# Reshaping a nanobody against a TlpA family protein disulfide reductase

The target was a TlpA family protein disulfide reductase from an uncultured Campylobacter sp.

Target sequence: ERTLKIEGNDKPLVLFFYTSGCGACKAQVPALNELQASGNALVIGVLGDGKGLEADAAVAREKGIKFPSVSGANSVKYFETIVGGIFGTPTSVIYDKNGKAVKKLIGLYPKSAFETQLKLMN

Starting nanobody, numbered sequentially rather than by an antibody scheme: QVQLVESGGGLVQAGGSLRLSCAASGFTFRLSSFHWYRQAPGKEREWVAAIYIIFGSTHYADSVKGRFTISRDNAKNTVYLQMNSLKPEDTAVYYCNVEPYFGSDGQYNYWGQGTQVTVSS

Predicted starting complex, target first:
Amino acid sequence: ERTLKIEGNDKPLVLFFYTSGCGACKAQVPALNELQASGNALVIGVLGDGKGLEADAAVAREKGIKFPSVSGANSVKYFETIVGGIFGTPTSVIYDKNGKAVKKLIGLYPKSAFETQLKLMN
Amino acid sequence: QVQLVESGGGLVQAGGSLRLSCAASGFTFRLSSFHWYRQAPGKEREWVAAIYIIFGSTHYADSVKGRFTISRDNAKNTVYLQMNSLKPEDTAVYYCNVEPYFGSDGQYNYWGQGTQVTVSS
Repeated sequence: ERTLKIEGNDKPLVLFFYTSGCGACKAQVPALNELQASGNALVIGVLGDGKGLEADAAVAREKGIKFPSVSGANSVKYFETIVGGIFGTPTSVIYDKNGKAVKKLIGLYPKSAFETQLKLMN
Repeated sequence: QVQLVESGGGLVQAGGSLRLSCAASGFTFRLSSFHWYRQAPGKEREWVAAIYIIFGSTHYADSVKGRFTISRDNAKNTVYLQMNSLKPEDTAVYYCNVEPYFGSDGQYNYWGQGTQVTVSS
């Protein structure tokens, strides 16, 4: 059973997989920004089609992303592998406080769908 | 103002050990991933090992698995490569590379200047 435990972090983790041309990904961002800002989860973005750090930062700015993202080829490969593959974007994978994957949300979801999962972990 | 300072290279006999260090400054260390690469004379640069600082997870090329260990010291913002059971084919310049995270502020991929490791038979 694979875990993704973050040293020093006792909050749930949301991995958000997105691509540069993905409109549904942009629509998902406000809910995730709110989750990150509330302190209820750590959100990390994974940009699957990165072209270089400067261009990738511009993608994040255009989508309004306020949480940290990675786009390096090694990092993306690592995260896509550990979640069991990505079939489309957006995809959000939710981990509990102990680093166990509890939900994979494929597609666009309201903030309440994330909040429901976080409440079930209490 | 990102800086990566590599150290610990040198000459060692086959079967020996070396510990390389990569001291980092000028960015958020905890959210970064660090990689070691090496380049032998006349060969293309090859990936050796990675550590994802926030998770502590490590990965290795097959050629070094079981002999090399990548680790970090979060208090010192430093990444290490412990190289055991060294072979002449490990002779190379070893480079530290960081993949920082990005958000609203953007960040660049950075390389150190490299440290020479020479393994004599």

Every structure and binding outcome here was computed, and none was measured.

## Round 1

We began in the nanobody's CDR3, changing tyrosine 101 to leucine and phenylalanine 102 to serine. Tyr101 rested on the target's Pro68. Phe102 nestled among target residues including Leu47, Ala57, Ala60 and Val70, its backbone hydrogen-bonded to Ser69.

Predicted affinity fell, and we kept the starting design as the baseline. The variant could not be placed reliably, perhaps because serine left the phenylalanine's greasy pocket empty.

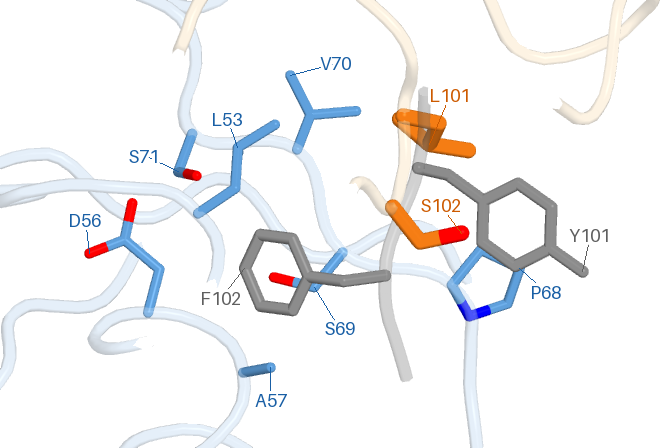
Tyrosine 101 to leucine and phenylalanine 102 to serine near the target's Leu53, Pro68 and Val70, with old side chains gray, new ones orange and target residues blue. In every panel, a dashed line is a polar contact in that particular model; some don't hold up in repeat predictions, and the text doesn't count them.

## Round 2

Next came leucine 31 to tyrosine in CDR1 and glycine 103 to leucine in CDR3. Leu31 grazed the target's Pro68, and Gly103 skimmed its Ala57, Ala60 and Phe67.

The predicted gain was large, and this became the baseline. Tyr31 lay against the target's Leu42 and Pro68, while Leu103 made only light contact. The binder's Glu99 gained a hydrogen bond to the target's Gly72 backbone, though its Tyr52 lost backbone partners. Extra nonpolar coverage probably helped, but we could not divide the credit.

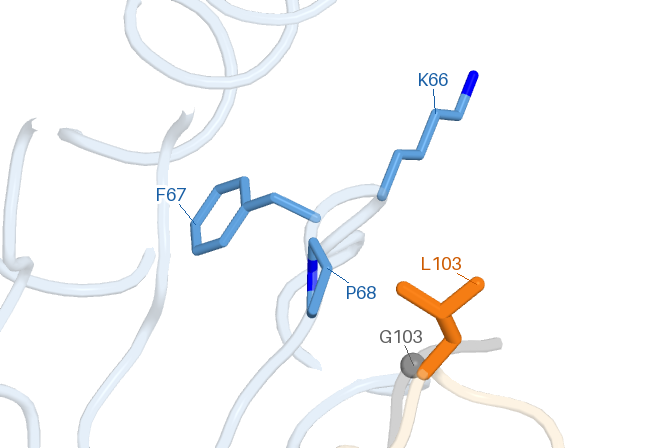
Glycine 103 to leucine, beside the target's Lys66, Phe67 and Pro68.

## Round 3

In CDR2, we tried tyrosine 52 to phenylalanine and serine 57 to isoleucine. Tyr52 leaned on the target's helix at Ser75, Tyr78 and Phe79, and Ser57 hydrogen-bonded to that same Tyr78.

Predicted binding was far weaker. Phe52 kept the ring's contacts, while Ile57 touched the target's Leu4 and Tyr78 without the hydrogen bond. That missing bond was a plausible cause.

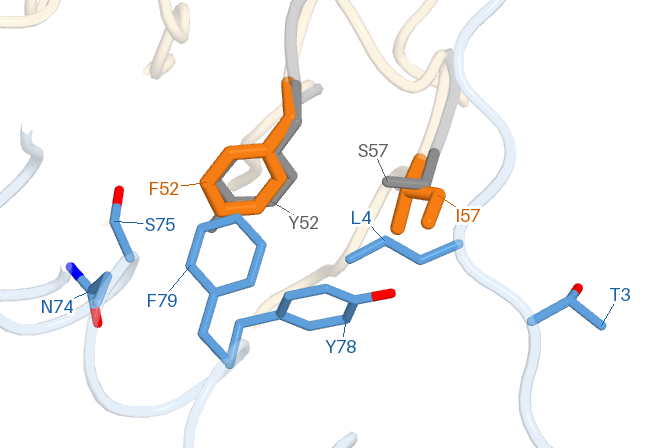
Tyrosine 52 to phenylalanine and serine 57 to isoleucine, with the target's Leu4, Ser75, Tyr78 and Phe79.

## Round 4

Staying in CDR2, we took phenylalanine 55 to methionine and serine 57 to tyrosine. Phe55 sat in a hydrophobic cluster of the target's Leu4, Ile6, Leu13, Ile44 and Phe79, while Ser57 bonded to its Tyr78.

The pair was predicted to be very damaging, and no dependable binding arrangement emerged. Flexible methionine may have filled the cluster poorly, or tyrosine may have crowded the serine's place.

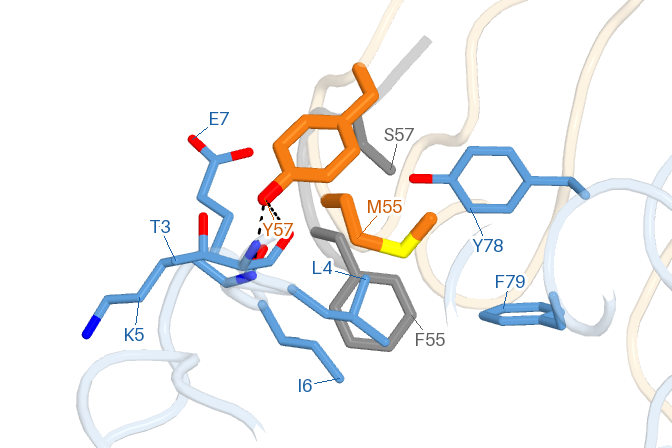
Phenylalanine 55 to methionine and serine 57 to tyrosine, near the target's Leu4, Ile6, Tyr78 and Phe79.

## Round 5

Back in CDR3, the swaps were glutamate 99 to glutamine and leucine 103 to lysine. Glu99 touched the target's Val70 and hydrogen-bonded to Ser75 and the Gly72 backbone. Leu103 brushed the patch around the target's Phe67.

This design ranked much lower. Gln99 held no lasting contact, Lys103 lay on the target's Pro68, and the binder's Phe102 lost touch with Leu53. Neutral glutamine may have been a poorer hydrogen-bond acceptor, and lysine also brought charge to a nonpolar patch.

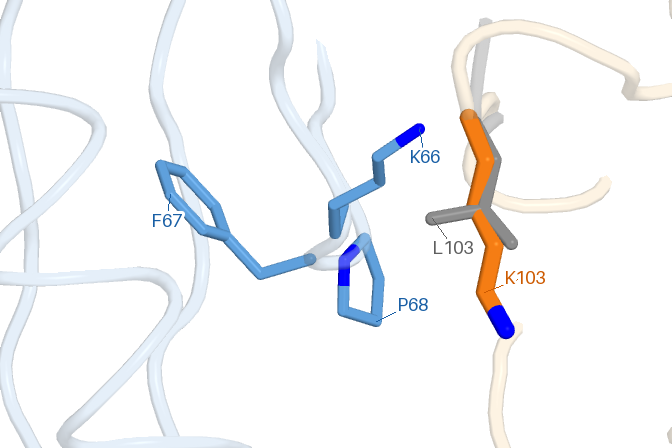
Leucine 103 to lysine, beside the target's Lys66, Phe67 and Pro68.

## Round 6

We then paired tyrosine 31 to arginine with serine 57 to tyrosine. The old ring covered the target's Leu42 and Pro68, and the serine bonded to its Tyr78.

The result was a large predicted loss, with the nanobody's position left uncertain. Arginine seemed a poor match for those nonpolar partners, but Tyr57 had already appeared in a losing pair and could have been responsible.

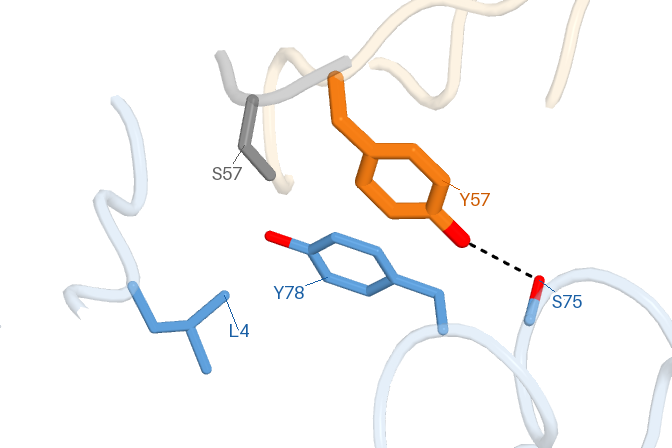
Serine 57 to tyrosine, with the target's Leu4, Ser75 and Tyr78.

## Round 7

What about serine 33 to aspartate in CDR1, with serine 57 to threonine? Ser33 only just reached the target's Ser75, and Ser57 had its hydrogen bond to the target's Tyr78.

Predicted affinity fell sharply, and the modelled complex was unreliable. Threonine kept a hydroxyl, so that group alone was no guarantee. Its extra methyl may have interfered, or Asp33 may have buried an unpaired charge.

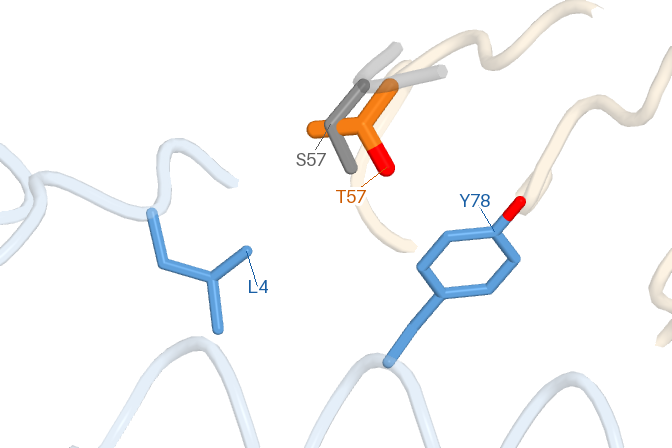
Serine 57 to threonine, near the target's Leu4 and Tyr78.

## Round 8

Here we changed tyrosine 31 to methionine and tyrosine 52 to alanine. The first ring met the target's Leu42 and Pro68, and the second met its Ser75, Tyr78 and Phe79.

The variant ranked far below the baseline and found no convincing fit. Removing both rings presumably cost too much packing, with alanine especially likely to leave a gap.

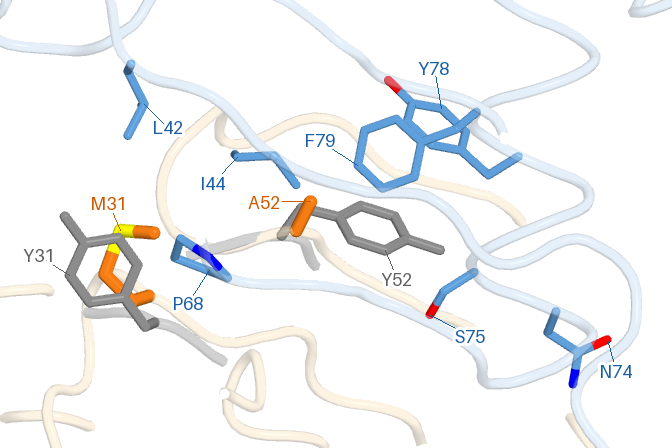
Tyrosine 31 to methionine and tyrosine 52 to alanine, with the target's Leu42, Pro68, Tyr78 and Phe79.

## Round 9

In CDR3, we tried glutamate 99 to aspartate and asparagine 109 to arginine. Glu99 bridged the target's Gly72 backbone and Ser75, while Asn109 grazed its Leu53.

Predicted binding was much weaker, and we had no trustworthy structure to inspect. Aspartate kept the charge but may have been too short to reach. The bulky arginine remained another suspect.

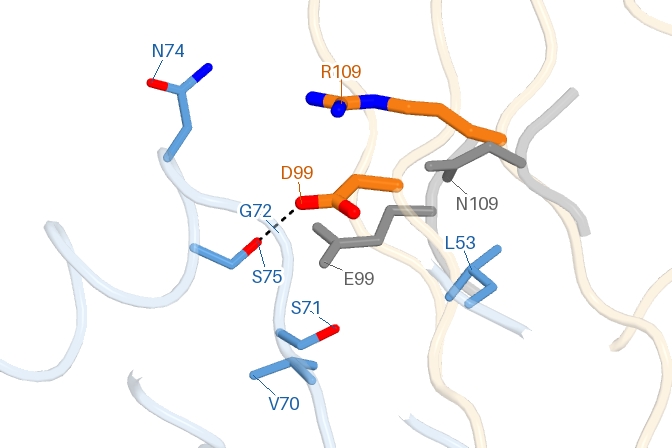
Glutamate 99 to aspartate and asparagine 109 to arginine, near the target's Leu53, Gly72 and Ser75.

## Round 10

This round combined tyrosine 52 to isoleucine with phenylalanine 102 to leucine. Tyr52 lay against the target's Tyr78 helix, and Phe102 occupied the pocket lined by its Leu47, Leu53, Ala57 and Val70.

These swaps brought a steep predicted loss and no well-defined complex. Both replacements were hydrophobic, which suggested that at least one site also needed a ring's size or flatness.

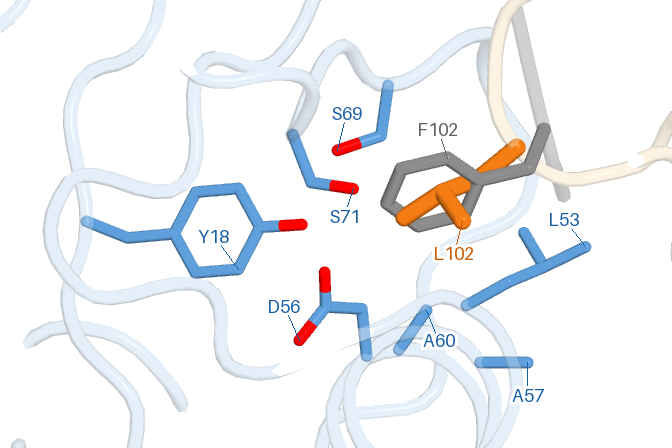
Phenylalanine 102 to leucine, among the target's Leu53, Asp56, Ala57, Ala60 and Ser69.

## Round 11

We moved to histidine 59 to tyrosine in CDR2 and aspartate 105 to glutamate in CDR3. His59 rested on the target's Tyr78, while Asp105 had no regular partner on the target.

Predicted affinity rose, giving us a new baseline. Tyr59 reached both Lys77 and Tyr78 of the target, whereas Glu105 still made no lasting contact. The larger ring's coverage of the helix was the likelier explanation, though it was not tested alone.

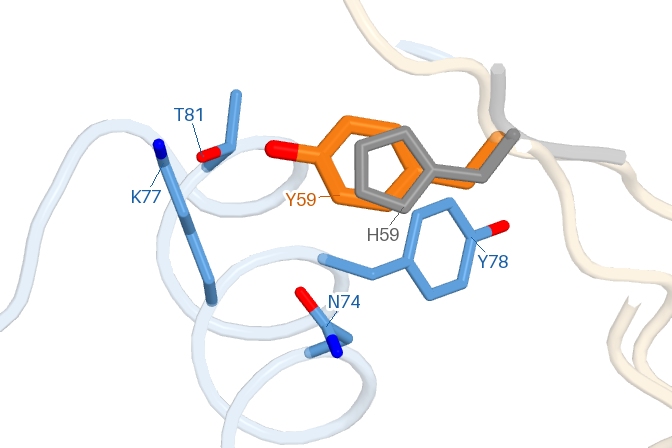
Histidine 59 to tyrosine, with the target's Asn74, Lys77, Tyr78 and Thr81.

## Round 12

Then came arginine 30 to glycine in CDR1 and serine 57 to phenylalanine. Arg30 lightly touched the target's Ile6, Glu7 and Asn9, and Ser57 still bonded to its Tyr78.

The design ranked far lower. Gly30 lost contact, and Phe57 spread over the target's Thr3, Leu4 and Tyr78 without the hydrogen bond. The binder's Tyr59 also slipped off Lys77. Added packing apparently did not compensate, although glycine may also have loosened CDR1.

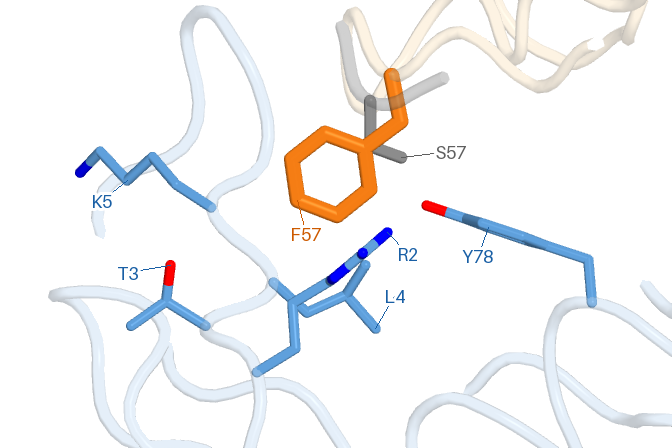
Serine 57 to phenylalanine, near the target's Thr3, Leu4 and Tyr78.

## Round 13

We tried glycine 56 to glutamate in CDR2 and leucine 103 to isoleucine. Gly56 just reached the target's Glu7, and in this baseline Leu103 sat against its Ala60 and Ile65.

Predicted binding was weaker. Glu56 pressed against the target's Glu7, and Ile103 shifted onto its Phe67 and Pro68. Repulsion between the negative charges was a likely cause, though the shift could have contributed.

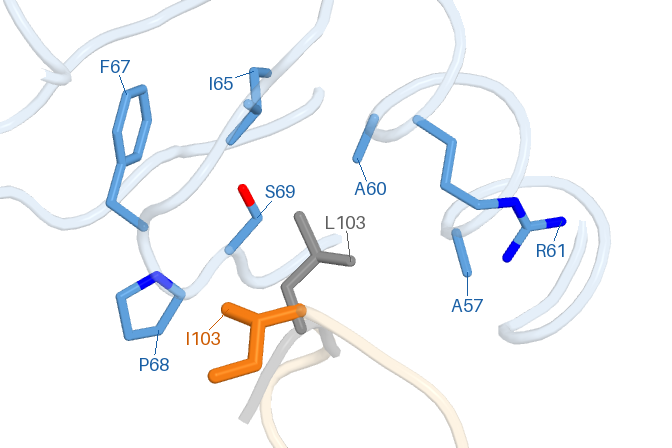
Leucine 103 to isoleucine, with the target's Ala60, Ile65, Phe67 and Pro68.

## Round 14

We revisited tyrosine 52 to phenylalanine, now with tyrosine 108 to valine in CDR3. Tyr52 contacted the target's Ser75, Tyr78 and Phe79, and in this baseline hydrogen-bonded to Ser75. Tyr108 skimmed the target's Leu53.

The pair was predicted to be advantageous and became the baseline. Phe52 kept the packing without the hydrogen bond, Val108 remained marginal, and the binder's Pro100 settled onto the target's Leu53. These contacts did not clearly explain the gain. Still, the hydroxyl at position 52 looked dispensable, casting more suspicion on Ile57 in round 3.

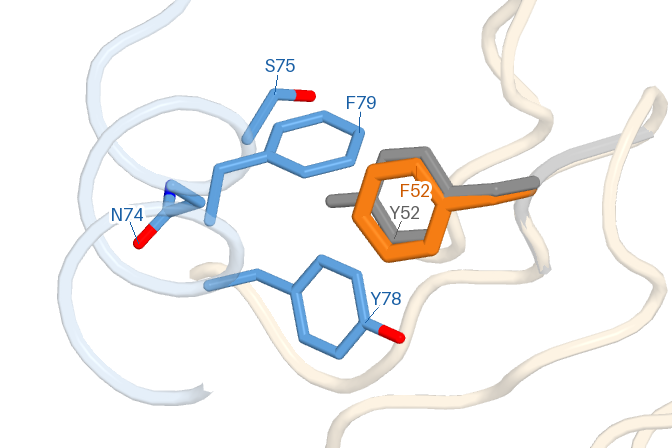
Tyrosine 52 to phenylalanine, against the target's Asn74, Ser75, Tyr78 and Phe79.

## Round 15

The swaps here were phenylalanine 55 to tryptophan and asparagine 109 to threonine. Phe55 filled the target's cluster of Leu4, Ile6, Leu13, Ile44 and Phe79, while Asn109 brushed its Leu53.

Predicted affinity fell a long way. Trp55 missed the target's Leu13, the binder's Ile54 lost its backbone hydrogen bond to Glu7, and Thr109 remained peripheral. The larger ring may have seated poorly and displaced the loop.

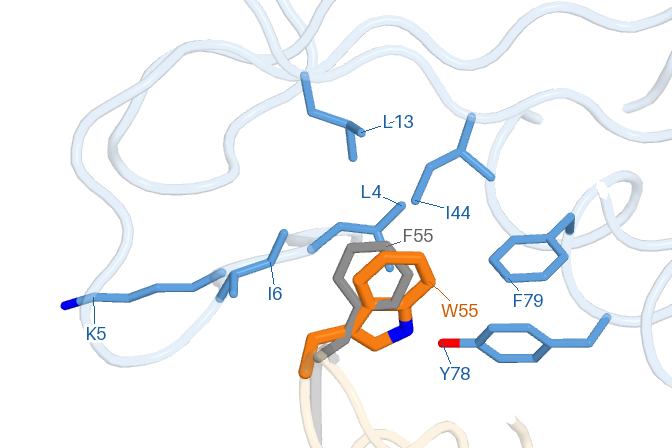
Phenylalanine 55 to tryptophan, among the target's Leu4, Ile6, Leu13, Ile44 and Phe79.

## Round 16

We changed tyrosine 59 to phenylalanine and glutamate 99 to leucine. Tyr59 covered the target's Lys77 and Tyr78, and Glu99 hydrogen-bonded to its Ser75 and Gly72 backbone.

The combination was predicted to be highly damaging, with no credible placement on the target. Leucine's side chain could not make those hydrogen bonds, a likely cause, although the missing hydroxyl at position 59 may have mattered too.

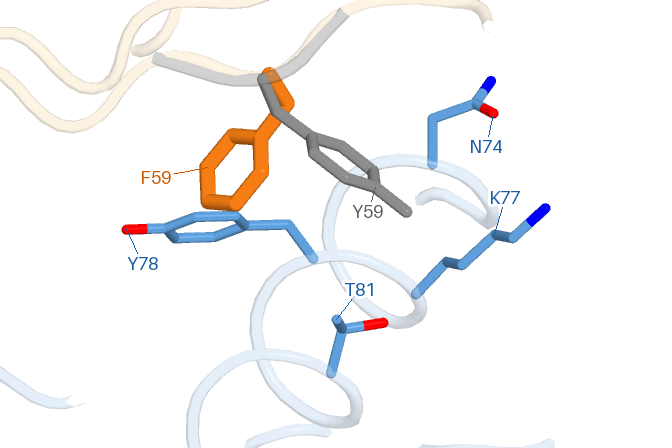
Tyrosine 59 to phenylalanine, with the variant laid onto the earlier design's pose near the target's Lys77 and Tyr78.

## The best design

The round 14 design came out best, with a confidently modelled interface and far stronger predicted binding than the start. It carried Tyr31, Phe52, Tyr59, Leu103, Glu105 and Val108.

Its sequence: QVQLVESGGGLVQAGGSLRLSCAASGFTFRYSSFHWYRQAPGKEREWVAAIFIIFGSTYYADSVKGRFTISRDNAKNTVYLQMNSLKPEDTAVYYCNVEPYFLSEGQVNYWGQGTQVTVSS

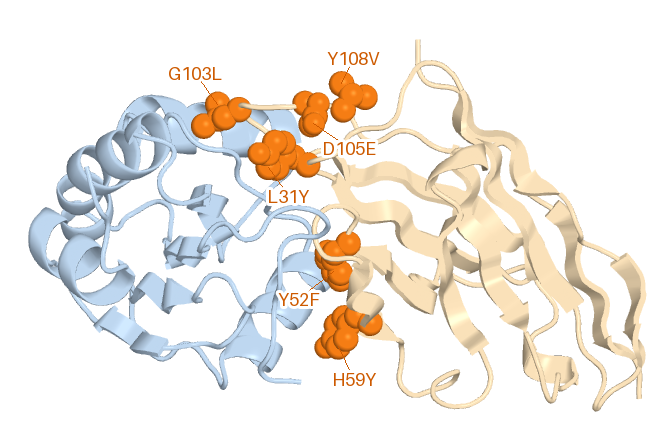
The whole final complex, with the target pale blue, the binder pale orange and side chains that differ from the start as orange spheres.

## What this target wanted

The predictions favored well-fitted rings on nonpolar surfaces. The binder's Phe102 filled the pocket around the target's Leu47 and Val70, and Phe55 filled the cluster around Leu13 and Phe79. Binder residues Phe52 and Tyr59 covered the Tyr78 helix, while Tyr31, Tyr101 and Leu103 lay around the target's Phe67 and Pro68.

They also favored precise polar contacts: the binder's small Ser57 with the target's Tyr78, and full-length, charged Glu99 with Ser75 and the Gly72 backbone. The target's Glu7 held a salt bridge to framework Arg72 and a backbone bond to the binder's Ile54.

Because swaps came in pairs, each position's lesson remained an inference. On balance, the predictions argued against removing the binder's central rings, enlarging Phe55, replacing Ser57 or Glu99, or placing negative charge beside the target's Glu7.